The target is a bacterial CBS domain-containing protein: MQTKVSDLLAVKGSDVICINRNVSVFEANKTLVNNNVGAVLVRDEKEKLAGIYTERDVLKQSVRRSDQLKTTLVKDVMTTDLIIGLSDDKIDYLMGIMTFNKIRHIPILENGEIRGVISIGDLVKSQLHDARYENRYLKDYIMGKYPG

The starting antibody Fv, numbered sequentially along each chain, is: VH: DVQLQESGPSLVKPSQTLSLTCSVTGDSSSSPGWSWIRKFPGNRLEYMGYVYRGGGTGYNPSLKSRISITRDTSKNQYYLDLNSVTTEDTATYYCANAALDYWGQGTLVTVSA VL: DIVLTQSPATLSVTPGNSVSLSCRASQSIDKVLHWYQQKSHESPRLLIKFANELESGIPSRFSGSGSGTDFTLSINSVETEDFGMYFCQQAFLYPYTFGGGTKLEIK

Co-folded model of the target and the binder:
Amino acid sequence: MQTKVSDLLAVKGSDVICINRNVSVFEANKTLVNNNVGAVLVRDEKEKLAGIYTERDVLKQSVRRSDQLKTTLVKDVMTTDLIIGLSDDKIDYLMGIMTFNKIRHIPILENGEIRGVISIGDLVKSQLHDARYENRYLKDYIMGKYPG
Amino acid sequence: DVQLQESGPSLVKPSQTLSLTCSVTGDSSSSPGWSWIRKFPGNRLEYMGYVYRGGGTGYNPSLKSRISITRDTSKNQYYLDLNSVTTEDTATYYCANAALDYWGQGTLVTVSA
Amino acid sequence: DIVLTQSPATLSVTPGNSVSLSCRASQSIDKVLHWYQQKSHESPRLLIKFANELESGIPSRFSGSGSGTDFTLSINSVETEDFGMYFCQQAFLYPYTFGGGTKLEIK
Repeated sequence: MQTKVSDLLAVKGSDVICINRNVSVFEANKTLVNNNVGAVLVRDEKEKLAGIYTERDVLKQSVRRSDQLKTTLVKDVMTTDLIIGLSDDKIDYLMGIMTFNKIRHIPILENGEIRGVISIGDLVKSQLHDARYENRYLKDYIMGKYPG
Repeated sequence: DVQLQESGPSLVKPSQTLSLTCSVTGDSSSSPGWSWIRKFPGNRLEYMGYVYRGGGTGYNPSLKSRISITRDTSKNQYYLDLNSVTTEDTATYYCANAALDYWGQGTLVTVSA
Repeated sequence: DIVLTQSPATLSVTPGNSVSLSCRASQSIDKVLHWYQQKSHESPRLLIKFANELESGIPSRFSGSGSGTDFTLSINSVETEDFGMYFCQQAFLYPYTFGGGTKLEIK
């Protein structure tokens, strides 16, 4: 099945959690925990996308700056060289990108602006759904085609 | 720079859907998206939500089950739908850019039987 | 949600005098706080962003200070055009929230 990013976002929704780049790492970590999300997008002062801050960053900062979480700003530790997806991308292509780059979240842009965020969990869920549907279809076809 | 104009009905009956349009003119590319804010009688302001030009949204959790913000970029219009309204939704509704430094003039919507 | 508490609710002042308006946040919002003025029948107008950055075109008699939870808007030598409502707004976390407002009125 050649599911596109746009198809997945239509089902998942386009809700994103964002923080300002001048917030502390401590407050960013609380935001991830309190909202039960693996990533937040980081906006600049004009509300444009400036970066991403993830659970992986929480782990890194807990080791690197454990005594400085309240004084370290997200803009100083966030990922700014973003790997992005587009609405027309296929989800198996994004799966490959995530695996190769060892990332779990990809911002999706359309017309140069945020469309949504897709996690590796979203992609796995979609692939499992497609595999189960195809498997059930094949089983039903085989059973119905050769009735005993 | 950019000008914003709200439009829609001034009177809505309880249980109906309140639907408003934000029309954006001028340099709309200056903002990544657009927000809806309302001001209740008694001067309380509530941020309702936003939509990015690309379609990403975020909604105030207090409205999450009832609110939808959408866009038509070809018309440069942004839409607010608020379902199942009550008299407590009577307010002046504003659209604004993402940074909240440009606001529309506001439109009063009264919810009354 | 982050609650912003503004005080006083109403402030009466004779033009020429100076005033200070308070905004207190229920949690630290660093410096991500903005101040707006709204006159009758007008839309809100941004005065101060990020606690202390004066917006272009706003008279220098306006200033802001604070970080964390306690913020102040100061108006040095109030003019008759300054009367109206003043709101603080946090842009730290969605949903953005506003304070209840302070009405500045002529004494």

Structures and outcomes alike are computed, with each verdict resting on a score for the predicted interface and none on an experiment.

Light D30M gives a better predicted binder than the starting design and becomes the running best. In CDR-L1, Asp30 donates no hydrophobic surface to speak of, but it hydrogen-bonds to the backbone of target Ser24. Methionine gives up that bond and only grazes target Asn22 and Leu73. Packing is also lost between light Val32 and target Asn20, and between light Tyr94 and target Arg43. These contacts do not explain the gain, although an uncharged side chain may be easier to withdraw from water.

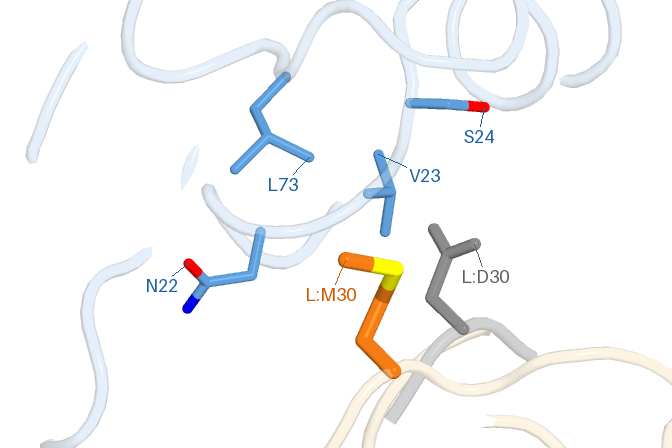
Light D30M is shown near target Asn22, Val23, Ser24 and Leu73, with the old side chain gray, the new one orange and target residues blue. These views use one predicted model apiece and draw its polar contacts as dashes; some don't hold up in repeat predictions, and the text doesn't count them.

The light Y96R mutant ranks far worse than the running best. Tyr96, in CDR-L3, lies against target Glu47 and hydrogen-bonds to both Glu47 and Arg43. With arginine there, the antibody cannot be placed reliably on the target. Arginine might pair with the glutamate, but it would also bring a positive charge near target Arg43, and it lacks the flat ring that this site seems to need.

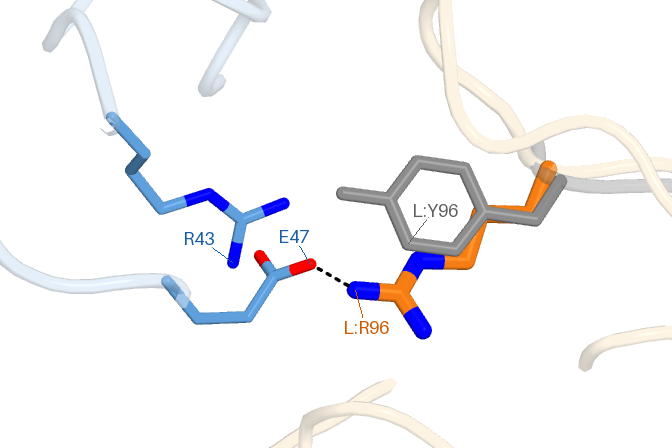
Light Y96R is shown with target Arg43 and Glu47.

With light V32L, predicted affinity is higher, and the mutation is carried forward. In the running best, this CDR-L1 valine makes only glancing contact with target Asn20 and Asn22. Leucine, longer by one carbon, settles against Asn20. The likely benefit is reach: a slightly larger nonpolar group closes a gap without introducing a charge or a polar atom that needs a partner.

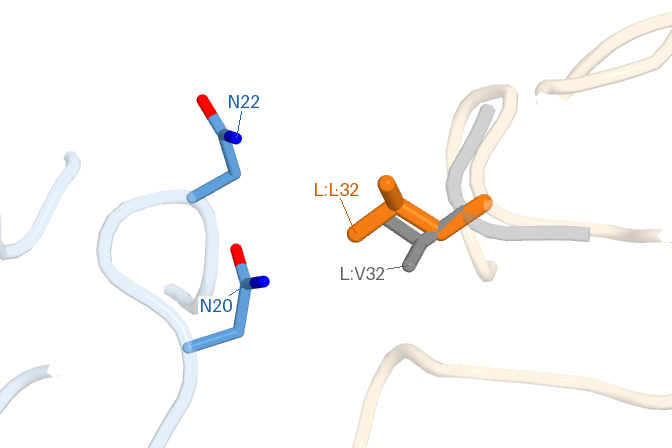
Light V32L is shown beside target Asn20 and Asn22.

Heavy G56N is inferior by the score and is dropped. Gly56 of CDR-H2 forms a main-chain hydrogen bond with target Ile114. Asparagine instead bonds to target Arg43 and the Ser14 backbone and rests against Val16, Ile114 and Arg115, while heavy Tyr52 and light Met30 gain some packing. Next door, however, heavy Thr57 loses its main-chain bonds to target Ser14 and Val16. The backbone pairing appears to be worth more than the new side-chain contacts.

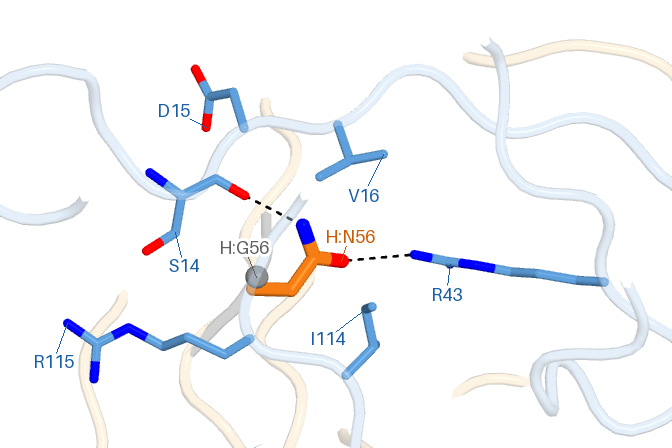
Heavy G56N is shown among target Ser14, Val16, Arg43, Ile114 and Arg115.

The heavy A99Y mutation is predicted to be very harmful, so alanine stays. Ala99, in CDR-H3, just brushes target Glu45 and Glu47, and the tyrosine mutant yields no trustworthy model of the complex. Sparse contact need not mean spare room, and a large ring probably cannot fit between the antibody and this acidic target loop.

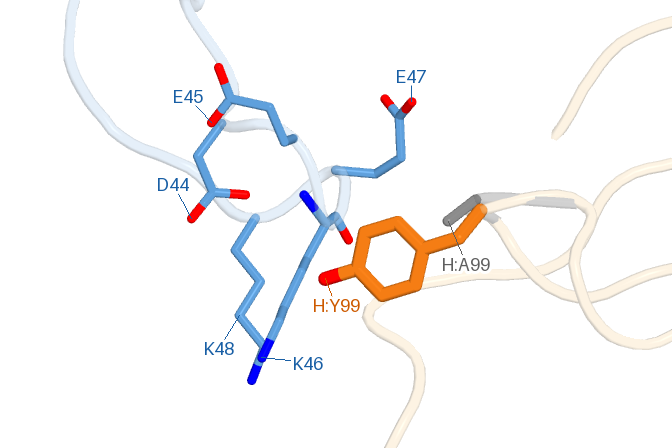
Heavy A99Y is laid onto the earlier design's pose, beside target residues Asp44 to Lys48.

Heavy Y52F is superior by the score and joins the running best. The CDR-H2 tyrosine hydrogen-bonds to target Arg43 and the Glu47 backbone while leaning on Ile114. Phenylalanine forfeits those bonds but packs against Cys18 and Arg43 as well as Ile114. Light Tyr94 also gains contact with target Cys18 and Ile19 and a hydrogen bond to Glu47. Removing the hydroxyl may let both rings seat more snugly, which would repay the lost polar contacts.

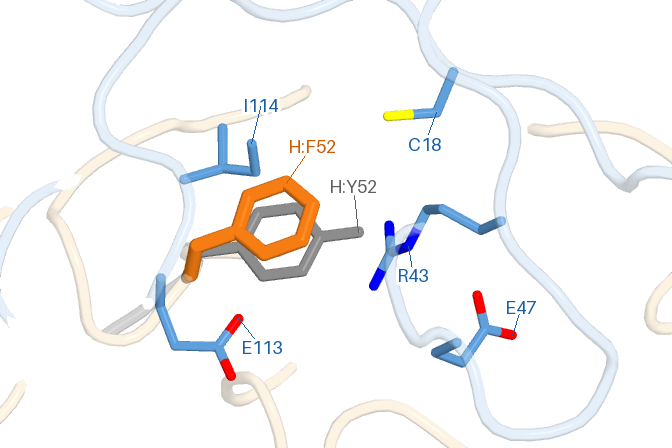
Heavy Y52F is shown with target Cys18, Arg43, Glu47 and Ile114.

Predicted affinity is lower for heavy G55A, and the glycine is retained. This CDR-H2 residue shares a backbone hydrogen bond with target Ile114, which alanine exchanges for contact with Arg115. Light Phe92 picks up target Glu27, but light Met30 loses its packing with target Asn22, as does light Tyr94 with target Ile19. Glycine allows backbone angles that other residues resist, so even a methyl group may shift the loop.

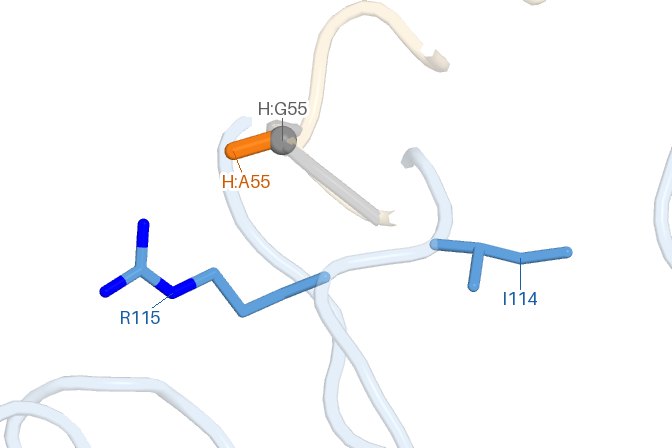
Heavy G55A is shown next to target Ile114 and Arg115.

Heavy F52E makes a far poorer predicted binder and is set aside. The phenylalanine ring covers target Cys18, Arg43 and Ile114, whereas the glutamate mutant has no dependable predicted placement. A salt bridge to Arg43 is conceivable, but the cysteine and isoleucine offer a carboxylate little in return for shedding water. Since tyrosine and phenylalanine both fare much better, the site seems to favor an aromatic ring.

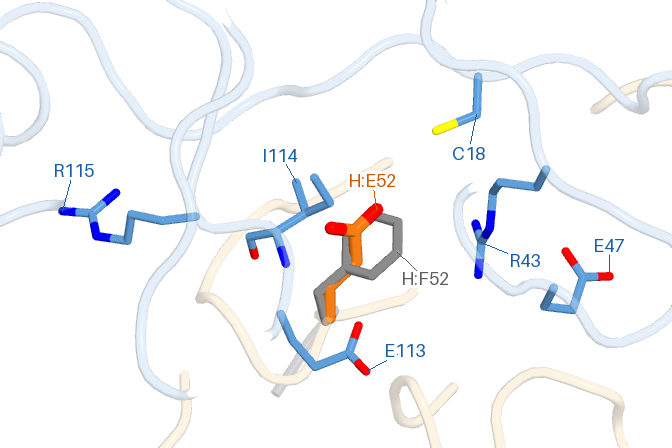
Heavy F52E is overlaid on the earlier design's pose, near target Cys18, Arg43, Glu47 and Ile114.

Light Y94L is greatly inferior by the score, leaving the running best unchanged. Tyr94 of CDR-L3 does two jobs, packing against target Cys18, Ile19 and Arg43 and hydrogen-bonding to Arg43 and Glu47. With leucine, the modelled complex is too uncertain to read. Hydrophobic bulk alone is apparently insufficient, though this mutant cannot separate the value of the ring from that of its hydroxyl.

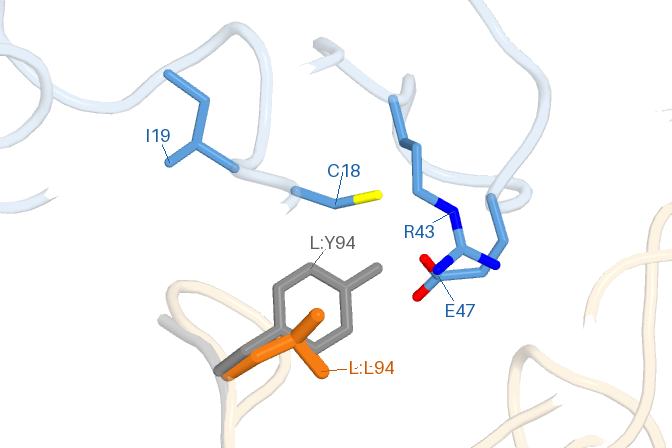
Light Y94L is laid onto the earlier design's pose, with target Cys18, Ile19, Arg43 and Glu47.

Heavy T57L is predicted to be harmless, ranking about level with the running best, and is not adopted. Both residues keep the main-chain bonds from CDR-H2 to target Ser14 and Val16. Threonine adds a hydrogen bond to target Asp15, and leucine replaces it with packing against Ser14. The even trade suggests that the backbone does the main work at this position.

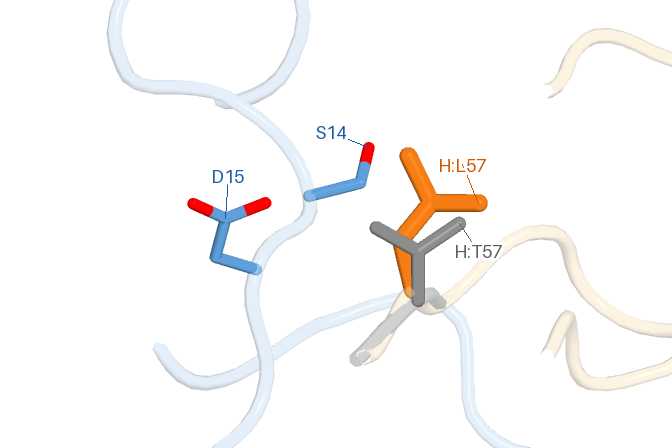
Heavy T57L is shown beside target Ser14 and Asp15.

The heavy R53N mutant ranks worse and is discarded. Arg53, in CDR-H2, lies along target Glu113 and forms a salt bridge with it. The shorter, neutral asparagine still touches the glutamate but cannot complement its charge. With no other contact changing, the missing ion pair is the most likely cause.

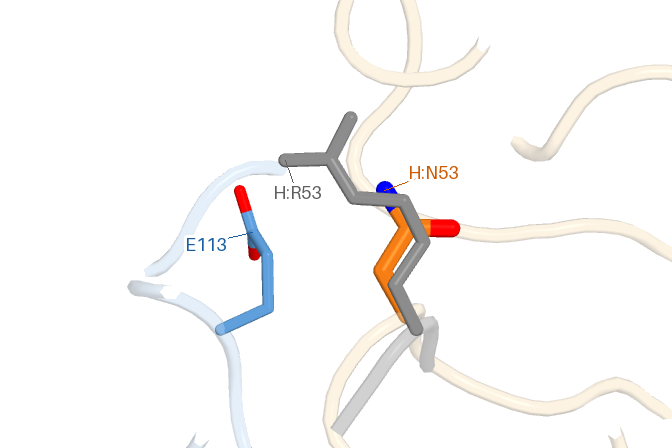
Heavy R53N is shown with target Glu113.

For heavy G54Y, predicted affinity is far lower, and the running best stands. Gly54 of CDR-H2 skims target Glu110, Glu113, Ile114 and Arg115, and replacing it with tyrosine leaves no credible binding arrangement. The loop passes close to the target here, so a bulky side chain could either collide with that surface or distort the glycine-rich turn.

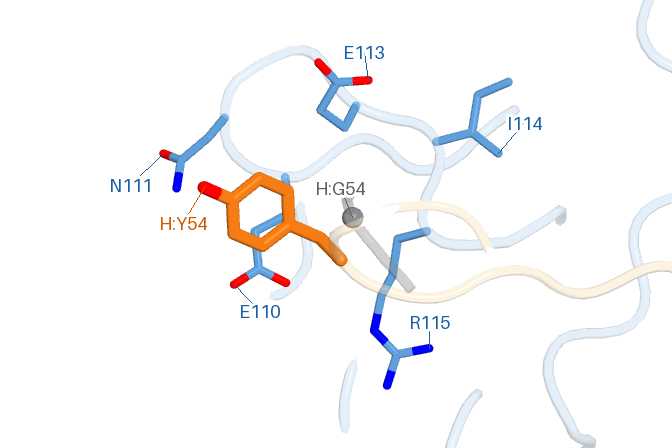
Heavy G54Y is superimposed on the earlier design's pose, near target Glu110, Glu113, Ile114 and Arg115.

Heavy G58L is about equal by the score and is not carried forward. This CDR-H2 glycine has only marginal contact with target Val16, while leucine reaches Cys18. Light Leu32 and Phe92 gain packing with target Glu45 and Asn22, respectively. Against that, heavy Tyr50 loses its bond to the target Val16 backbone, and light Tyr94 its packing with target Ile19 and Arg43. There seems to be room for a side chain, with gains and losses roughly cancelling.

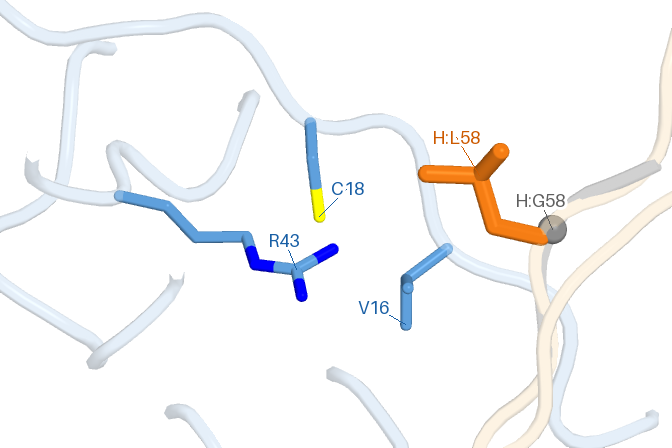
Heavy G58L is shown with target Val16, Cys18 and Arg43.

Heavy P32V ranks far worse, so proline is kept. Pro32 of CDR-H1 rests on target Glu47 and Lys48. Valine preserves both contacts and adds Glu113, and heavy Thr57 gains a hydrogen bond to the target Ser14 backbone. Nothing in these contacts accounts for so large a drop. One possibility is that the proline ring holds the loop in a useful shape.

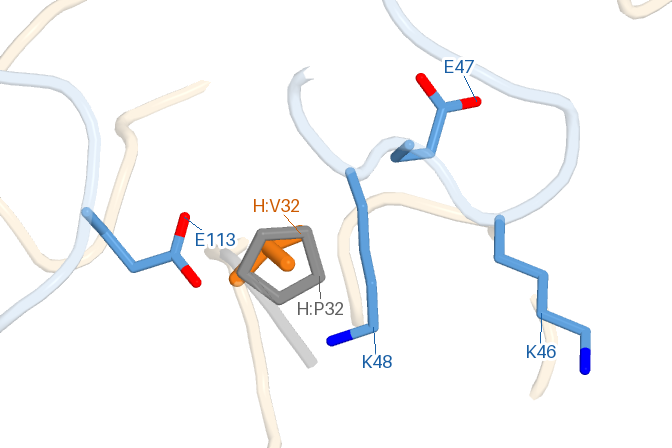
Heavy P32V is shown near target Lys46, Glu47, Lys48 and Glu113.

Light Y96N is predicted to be severely harmful and is rejected. In the running best, Tyr96 both presses against target Glu47 and hydrogen-bonds to it; with asparagine, no convincing complex emerges. An amide can donate a hydrogen bond, but it has much less reach and surface. Together with the arginine mutant, this suggests that a donor needs the length and shape of tyrosine to serve here.

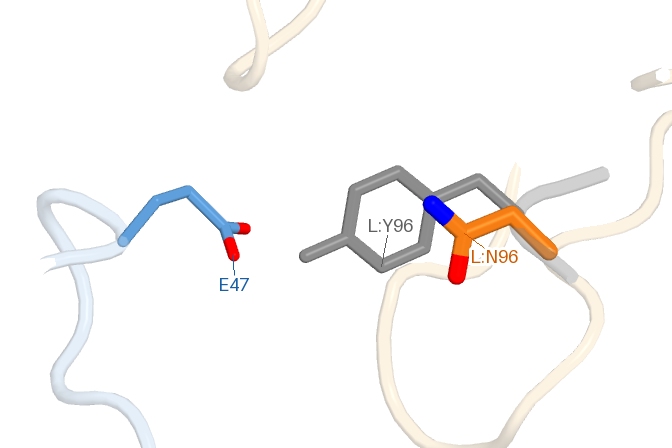
Light Y96N is shown beside target Glu47.

The light L93T mutant is a poorer predicted binder and is not retained. Leu93, in CDR-L3, lies just within reach of target Val23 and the helical residue Glu27. Threonine keeps only a faint contact with Glu27. So small a change explains little, though lost nonpolar surface or branching close to the backbone could contribute.

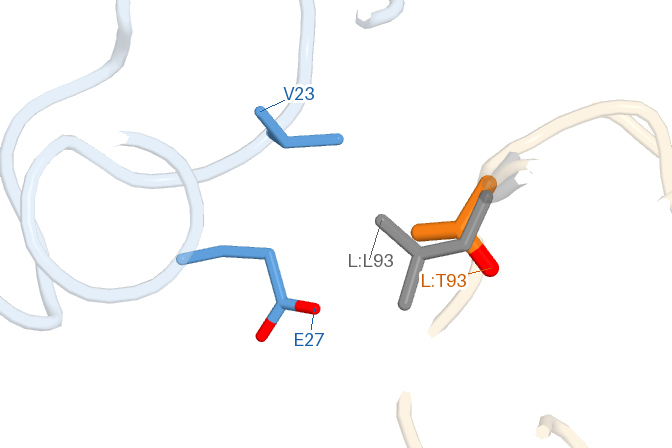
Light L93T is shown with target Val23 and Glu27.

Light L93I also ranks worse, and leucine remains. Isoleucine packs against target Glu27, where leucine merely brushes Glu27 and Val23, and the backbone of heavy Ser30 gains a hydrogen bond to target Lys48. The added contacts do not explain the decline. Isoleucine and threonine both branch at the beta carbon, which may suit the conformation of CDR-L3 less well.

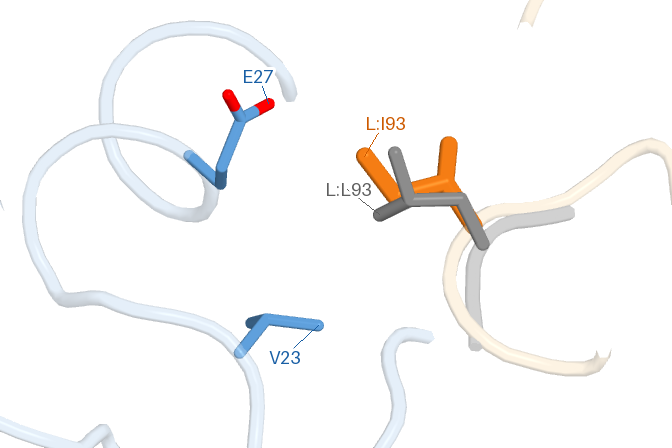
Light L93I is shown next to target Val23 and Glu27.

The best design overall combines light D30M, light V32L and heavy Y52F. It ranks far better than the start, and its interface is predicted with confidence. Its sequence is: VH: DVQLQESGPSLVKPSQTLSLTCSVTGDSSSSPGWSWIRKFPGNRLEYMGYVFRGGGTGYNPSLKSRISITRDTSKNQYYLDLNSVTTEDTATYYCANAALDYWGQGTLVTVSA VL: DIVLTQSPATLSVTPGNSVSLSCRASQSIMKLLHWYQQKSHESPRLLIKFANELESGIPSRFSGSGSGTDFTLSINSVETEDFGMYFCQQAFLYPYTFGGGTKLEIK

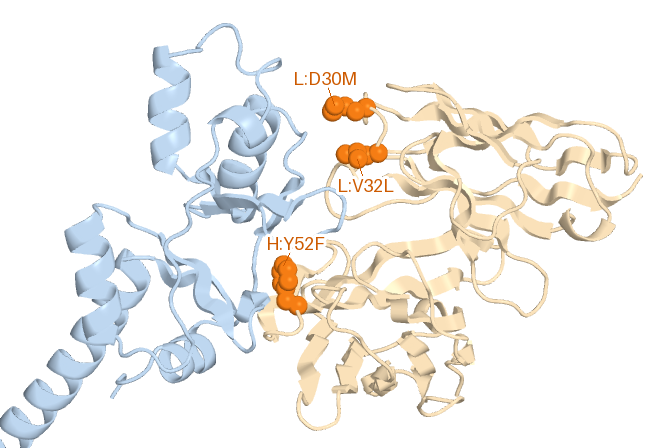
The whole final complex is shown with the target pale blue, the binder pale orange and the side chains that differ from the start as orange spheres.

For this target, the predictions favor a cluster of aromatic side chains over its Cys18, Arg43 and Glu47. Heavy position 52 does best with phenylalanine, while light positions 94 and 96 favor tyrosines that both pack and hydrogen-bond. Beside this cluster, CDR-H2 pairs its backbone with that of target Ser14, Val16 and Ile114, with glycine preferred at heavy positions 54 to 56. Heavy Arg53 supplies a useful positive charge opposite target Glu113. Heavy Arg71 likewise pairs with target Glu110, although no mutant tests its value.

Around this core, the predictions prefer methionine at light 30, leucine at light 32 and 93, and proline at heavy 32, while heavy 57 and 58 each accept leucine without benefit. They argue against charged or smaller nonaromatic replacements for the central rings, added bulk at heavy 54 to 56 or 99, and beta branching at light 93. Extra contacts alone are a poor guide, particularly when they come at the expense of the backbone pairing.